# Mutating an antibody Fv against a Bacteroidota ATP synthase subunit

The target was the ATP synthase F1 complex delta/epsilon subunit N-terminal domain-containing protein from Bacteroidota.

Target sequence: MKLEIISPEKTYFKGDVDSVTLPGILGPFQILNNHAPLISLLTKGLIEFSTNGHIKEMKISDGFVEVSNNNITVCIDPIKKKVKLDE

Starting Fv, numbered sequentially along each chain: VH: QVQLVQSGAEVKKPGASVKVSCKASGYTDDDYFTHWVRQAPGQGLEWMGRIFEGTGQKKYAPRLQDRVTMTRDTSTSTVYMELSSLRSEDTAVYYCARSDIDNDPEYDEEYYWGQGTTVTVSS VL: DVVMTQSPLSLPVTLGQPASISCKSSQSLSDEYQPTDLNWFQQRPGQSPRRLIYKVSNRDSGVPDRFSGSGSGTDFTLKISRVEAEDVGVYYCMQEFFTPPTFGQGTRLEIK

The two are predicted to dock like this:
Amino acid sequence: MKLEIISPEKTYFKGDVDSVTLPGILGPFQILNNHAPLISLLTKGLIEFSTNGHIKEMKISDGFVEVSNNNITVCIDPIKKKVKLDE
Amino acid sequence: QVQLVQSGAEVKKPGASVKVSCKASGYTDDDYFTHWVRQAPGQGLEWMGRIFEGTGQKKYAPRLQDRVTMTRDTSTSTVYMELSSLRSEDTAVYYCARSDIDNDPEYDEEYYWGQGTTVTVSS
Amino acid sequence: DVVMTQSPLSLPVTLGQPASISCKSSQSLSDEYQPTDLNWFQQRPGQSPRRLIYKVSNRDSGVPDRFSGSGSGTDFTLKISRVEAEDVGVYYCMQEFFTPPTFGQGTRLEIK
Repeated sequence: MKLEIISPEKTYFKGDVDSVTLPGILGPFQILNNHAPLISLLTKGLIEFSTNGHIKEMKISDGFVEVSNNNITVCIDPIKKKVKLDE
Repeated sequence: QVQLVQSGAEVKKPGASVKVSCKASGYTDDDYFTHWVRQAPGQGLEWMGRIFEGTGQKKYAPRLQDRVTMTRDTSTSTVYMELSSLRSEDTAVYYCARSDIDNDPEYDEEYYWGQGTTVTVSS
Repeated sequence: DVVMTQSPLSLPVTLGQPASISCKSSQSLSDEYQPTDLNWFQQRPGQSPRRLIYKVSNRDSGVPDRFSGSGSGTDFTLKISRVEAEDVGVYYCMQEFFTPPTFGQGTRLEIK
């Protein structure tokens, strides 16, 4: 499968994956090879994906996913928690 | 400033279970992992697993997956690690550690450790 | 799992002299999109670990500037420009680039 994780500002990941777990509104759900077409809203949580035999994780605030023909496109709003650095 | 306070030392017999708590103070959000790391006497650090506070999503070390359970109580900002079927080689200091992971290298994230909880498994 | 290998495992140093600790990963911790989450921790005798360096080269808050980190790919280094008595302890690298996170074996720093 091909996974792309993007925002309006940048690409966070693009590459081949074996699985993707996404924070759906009703709880985490997983996409495997040959998944049926899907568009779904995502909530705050973790995206987990398996690539090259290793698992990677990424936190998001919200977003949506489109799955079609083994292509997974995740569009997110990034979490930016400002810290005490701007004074 | 974040402070992690763990429950007190435990002495257990082989085959029993232990449940260690880790209570956070000074935080108001849930955008962090709580890790559990143990250290046997005179040995290095071994990662046991983690839980994401916001969703309860968890990952365990494969060697411990059959025996470890991590849970959270978001109302008290407390995370629990339970290890079952204890053996003498589970004798260790058990640490909780908190991390906020940001994908932006410019962001200054904090990393905190609890004081450790000694678990002794003896027959 | 990604194996992290430290050298040396024991590092006796004279006060005021530099020290260098190597950490090598079994797999590259670099890609086009994600930062390299390679950390260094210090554990003083009888204490909990403390993070010194995050994302290869960034010093954590309150860490003296005599500590520096560097490296890329599979090869990473922690340097102490002038060792002080308070630096005695065990130093661990840890990667969080891949799940599960993994630690090096530790390097015991001692004063000669």

All structures and effects on binding described here were computed predictions, not measurements.

## 1. VL Q27N

The first round shortened VL Q27, a CDR-L1 glutamine that lay against target H54 and hydrogen-bonded to it. Predicted binding was essentially unchanged, and the starting design remained the parent. Asparagine kept both interactions, suggesting that either amide could reach the histidine.

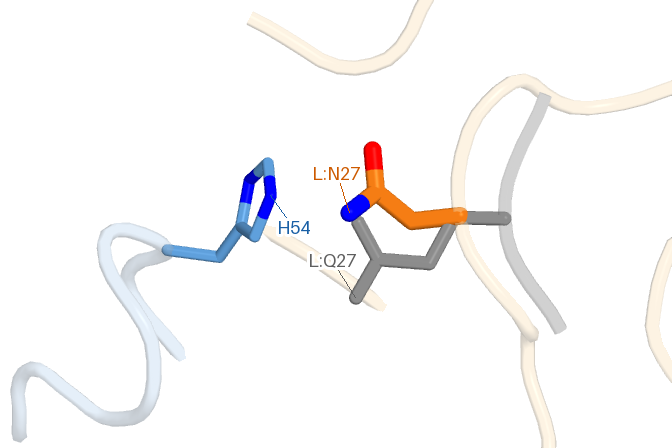
VL Q27N beside target H54, with the old side chain in gray, the new one in orange and the target in blue. Only one of the repeated predictions is pictured each time, with dashes for its possible hydrogen bonds; the description keeps to bonds found in a majority of the models.

## 2. VL F97E

In CDR-L3, VL F97E put an acid in place of a ring that only grazed target K56. The variant was predicted to bind about as well as the parent and was not kept. Glutamate rested against K56 and formed a salt bridge, whose benefit may have been offset by the cost of desolvating the charges.

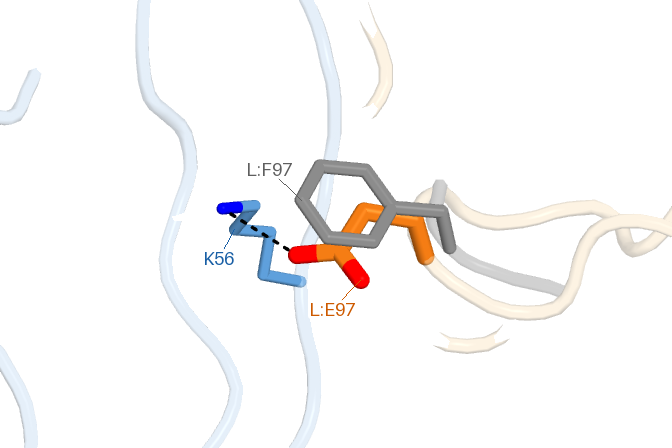
VL F97E next to target K56.

## 3. VH D29Q

VH D29Q neutralized a CDR-H1 aspartate that had no stable contact with the target. Predicted binding stayed level, and the parent was retained. Glutamine found no lasting partner either, which probably explains the indifference.

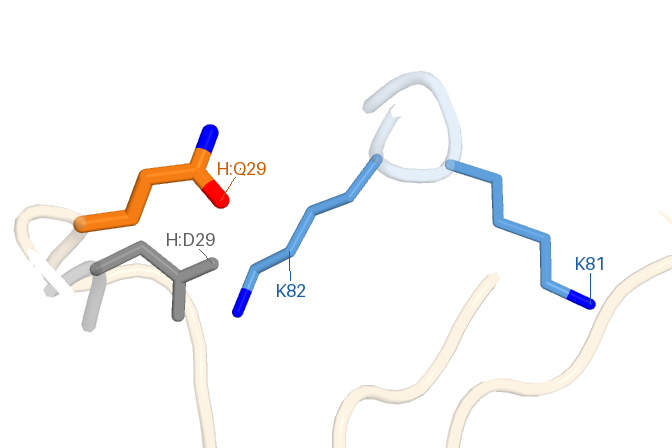
VH D29Q with target K81 and K82.

## 4. VL T99Y

Tyrosine replaced VL T99 of CDR-L3, which packed against target I55 and hydrogen-bonded to its backbone through both main chain and side chain. The mutation was predicted to be neutral and was dropped.

The packing and main-chain bond survived, but the side-chain bond did not. Elsewhere, VH Y27 met target L85 and VH D100 paired with target K82, while VH I101 lost its bond to target K59. These changes may have cancelled out.

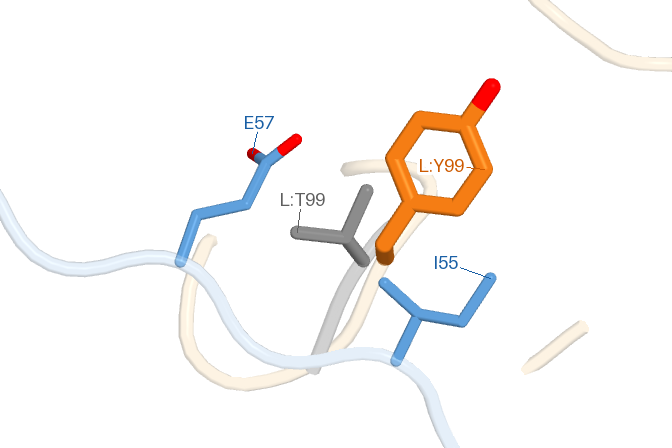
VL T99Y alongside target I55 and E57.

## 5. VH D102G

VH D102G removed a CDR-H3 side chain from a position that lightly touched target K59 and I79. Modelled binding was much the same, so the parent stood. Glycine still brushed I79, and the bond from VH I101 to target K59 was lost. The aspartate apparently contributed little.

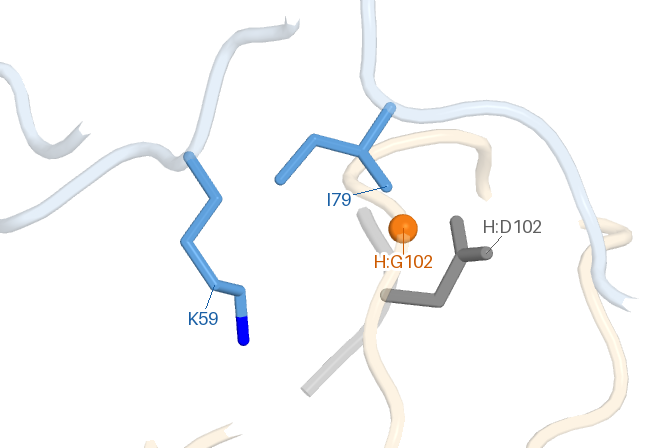
VH D102G near target K59 and I79.

## 6. VH Q57K

Lysine was substituted for VH Q57 in CDR-H2, which contacted target P28 and L46 and hydrogen-bonded to the L46 backbone. The variant was predicted to bind neither better nor worse and was set aside. Only the L46 packing remained, implying that the other interactions were dispensable.

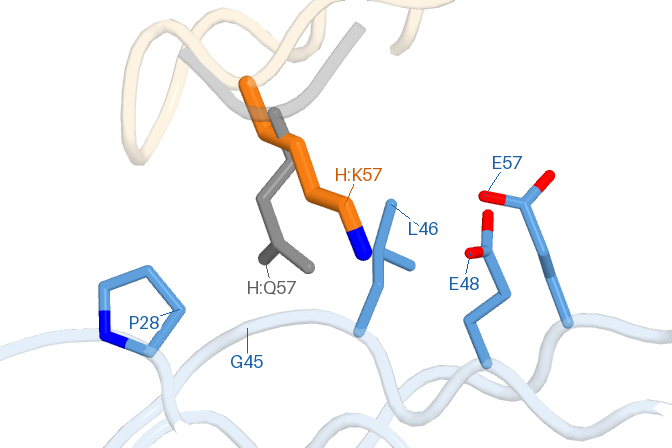
VH Q57K among target P28, G45, L46, E48 and E57.

## 7. VL F97Y

VL F97Y added a hydroxyl to the ring that skimmed target K56. Predicted binding was comparable to that of the parent, which was kept. The tyrosine's backbone hydrogen-bonded to K56, and VL Q34 settled against the same lysine. Neither contact used the hydroxyl, which seemed to add little.

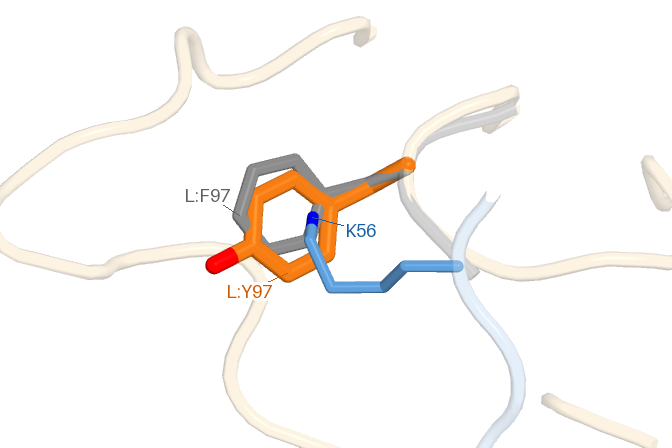
VL F97Y beside target K56.

## 8. VH Y107N

VH Y107N exchanged a CDR-H3 tyrosine resting on target K81 for a small amide. No appreciable change in binding was predicted, and tyrosine stayed. Asparagine made no persistent target contact, so the ring's contribution in this parent was probably minor.

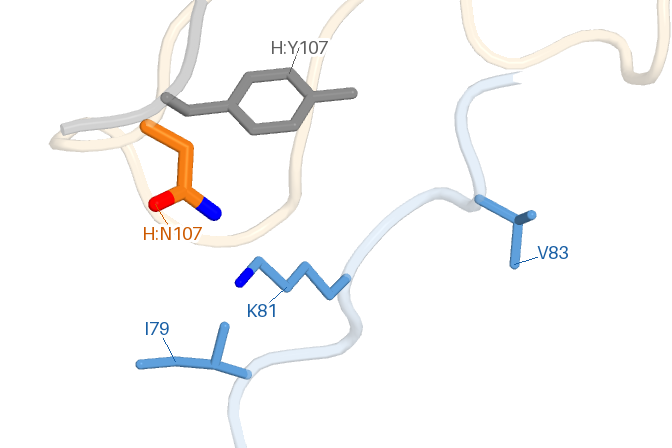
VH Y107N with target I79, K81 and V83.

## 9. VH I101Q

VH I101, whose backbone hydrogen-bonded to target K59, was changed to glutamine. This CDR-H3 variant was predicted to bind better and became the parent. Glutamine made the same bond and nothing more, so the contacts did not explain the gain. A polar side chain may simply have suited the loop better.

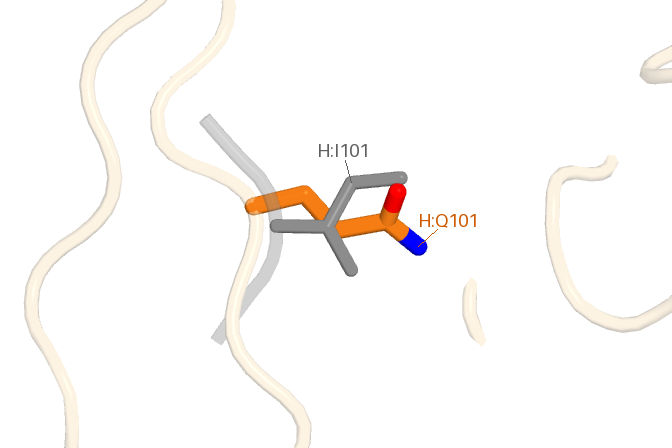
VH I101Q, with no target residue near enough to be drawn.

## 10. VH D102Y

At the adjacent position, VH D102Y replaced the aspartate that made glancing contact with target K59 and I79. Better binding was predicted, and the mutation was carried forward with VH I101Q.

Tyrosine lay against target K80 and K81. Further packing appeared between VH D31 and target I79, VH N103 and target Y12, and VH Y107 and target K80. Since glycine had brought no benefit here, the gain more likely came from the ring than from removing the charge. The long methylene chain of a lysine offers a nonpolar surface that an aromatic ring can cover.

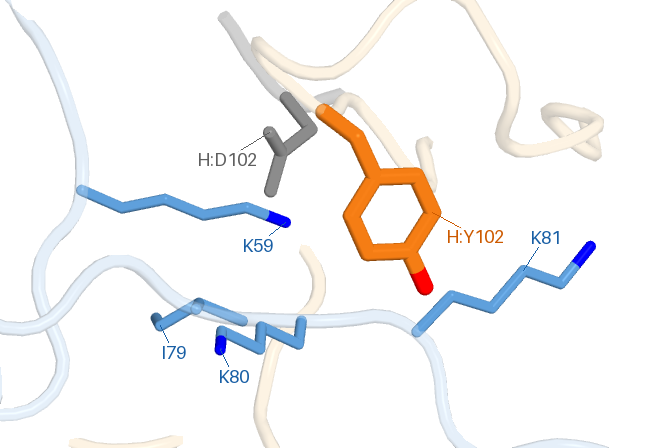
VH D102Y among target K59, I79, K80 and K81.

## 11. VH Q57V

In the new parent, VH Q57 packed against target L46 and bonded to its backbone, and this round changed it to valine. The predicted effect was negligible, and glutamine was retained. Valine scarcely reached L46, while VH Y102 gained contact with target I79. As with lysine, the hydrogen bond appeared expendable.

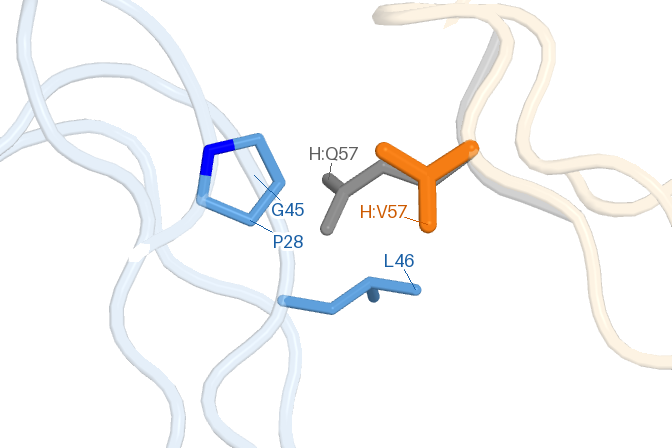
VH Q57V near target P28, G45 and L46.

## 12. VL T99V

VL T99V swapped a hydroxyl for a methyl group. In this parent, the threonine packed against target I55 and E57 and bonded to I55 only backbone to backbone. The variant was predicted to bind better and took over as parent.

Valine preserved all these contacts. VH Y102 gained packing with target I79, and VH Y27 lost contact with target K84. With the hydroxyl no longer bonding to the target, a nonpolar group of similar shape plausibly fitted better beside I55, an advantage that bulky tyrosine had not shown in the earlier parent.

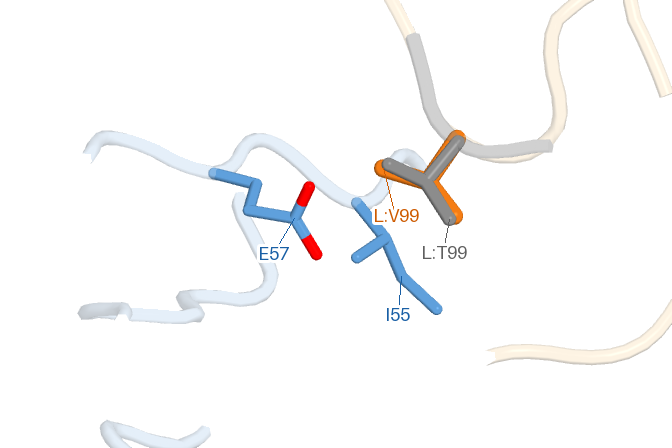
VL T99V alongside target I55 and E57.

## 13. VL Q34L

Leucine replaced VL Q34 of CDR-L1, which hydrogen-bonded to the backbone of target Y12 and leaned on target K56. The mutant was predicted to bind worse and was discarded.

Leucine packed against target F13, F49 and K56 but could not make the hydrogen bond. Also lost were the salt bridge from VH D31 to target K82, and the packing of VH N103 with target Y12 and VH Y107 with target K80. Accommodating the branched side chain may have shifted the wider interface, perhaps at greater cost than the missing bond.

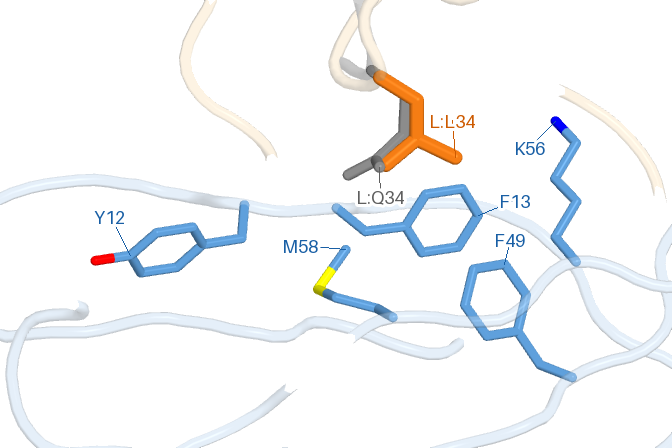
VL Q34L among target Y12, F13, F49, K56 and M58.

## 14. VH E110D

VH E110D shortened a CDR-H3 acid that formed a salt bridge with target K84. Computed binding held steady, and the parent was unchanged. Aspartate paired with target K81 instead, so one lysine apparently served as well as another.

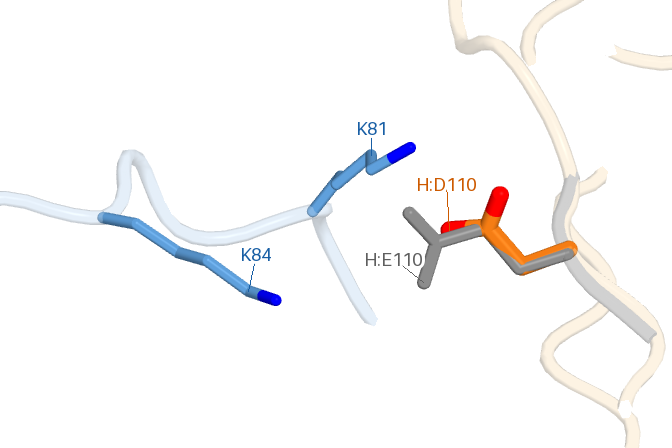
VH E110D with target K81 and K84.

## 15. VL Q34M

VL Q34M placed methionine where glutamine bonded to the target Y12 backbone and touched target K56. It was predicted to bind much like the parent and was not adopted.

Methionine contacted F13 and K56 of the target without the hydrogen bond, and VH E110 lost its salt bridge to target K84. The missing hydrogen bond alone was therefore unlikely to explain the leucine result; a flexible, unbranched chain may have been easier to accommodate.

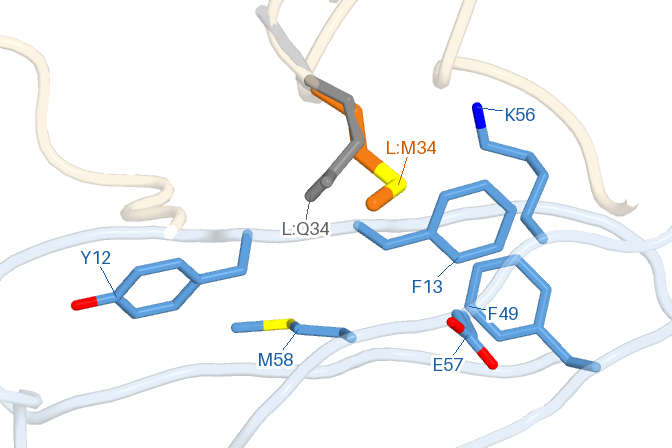
VL Q34M among target Y12, F13, F49, K56, E57 and M58.

## 16. VL D31W

VL D31W introduced a large aromatic residue in place of a CDR-L1 aspartate salt-bridged to target K56. The prediction showed no real difference in binding, and aspartate was kept. Tryptophan covered target F13, T51 and K56, and VL Q34 gained a hydrogen bond to K56. Together these probably compensated for the lost ion pair.

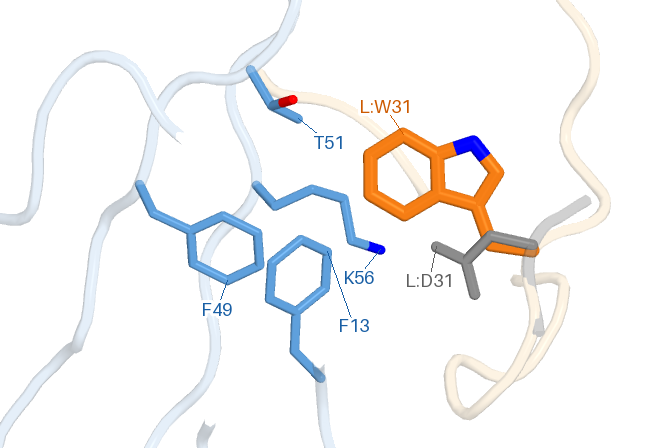
VL D31W beside target F13, F49, T51 and K56.

## 17. VH T34S

VH T34S trimmed a methyl group from a CDR-H1 residue with no sustained target contact. Predicted binding was similar, leaving the parent in place. Serine did not engage the target either. New contacts from VH E110 to target K81 and from VL V99 to target K56 seemed to count for little.

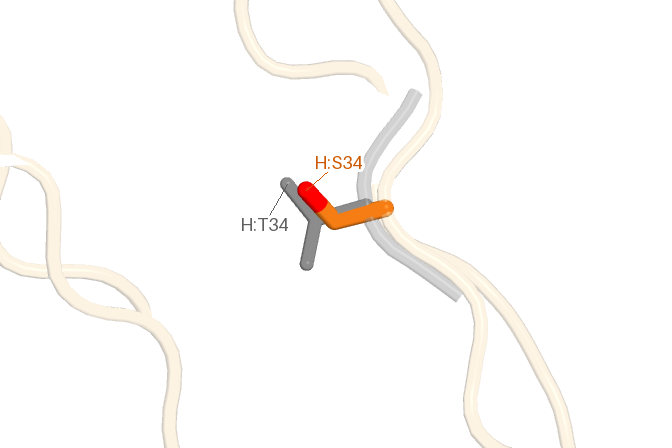
VH T34S, with no target residue close enough to show.

## The final design and what the target favors

The best design was VH I101Q + VH D102Y + VL T99V. It was predicted to bind far better than the starting Fv, and its interface was modelled with confidence.

Final sequence: VH: QVQLVQSGAEVKKPGASVKVSCKASGYTDDDYFTHWVRQAPGQGLEWMGRIFEGTGQKKYAPRLQDRVTMTRDTSTSTVYMELSSLRSEDTAVYYCARSDQYNDPEYDEEYYWGQGTTVTVSS VL: DVVMTQSPLSLPVTLGQPASISCKSSQSLSDEYQPTDLNWFQQRPGQSPRRLIYKVSNRDSGVPDRFSGSGSGTDFTLKISRVEAEDVGVYYCMQEFFVPPTFGQGTRLEIK

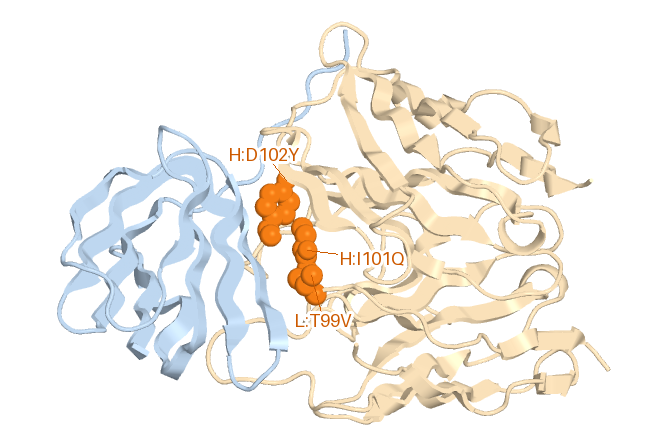
The final complex, with the target in pale blue, the Fv in pale orange and the mutated side chains as orange spheres.

The predictions favored a binder that met this lysine-rich surface with both charge pairing and packing. VH D30, VH D31, VH E110 and VL D31 between them paired with target K44, K82, K84 and K56, while VH R50 and VH K59 answered target E57 and E48. Among the aromatics, VH F33 and VH F52 covered target L46 and K59, VL Y33 lay along target T11 to K14, and VL F98 met target H54 and K56. Most of these positions were never mutated, so their importance was inferred from contacts alone.

The preferred changes were a polar glutamine at VH 101, an aromatic ring at VH 102 against target I79 to K81, and a compact nonpolar residue at VL 99, with the backbone bonds to target K59 and I55 intact. Extra contacts did not in themselves improve predicted binding, as the salt bridge at VL 97 and the tryptophan at VL 31 showed. At VL 34, the predictions favored keeping glutamine, tolerated methionine and argued against leucine.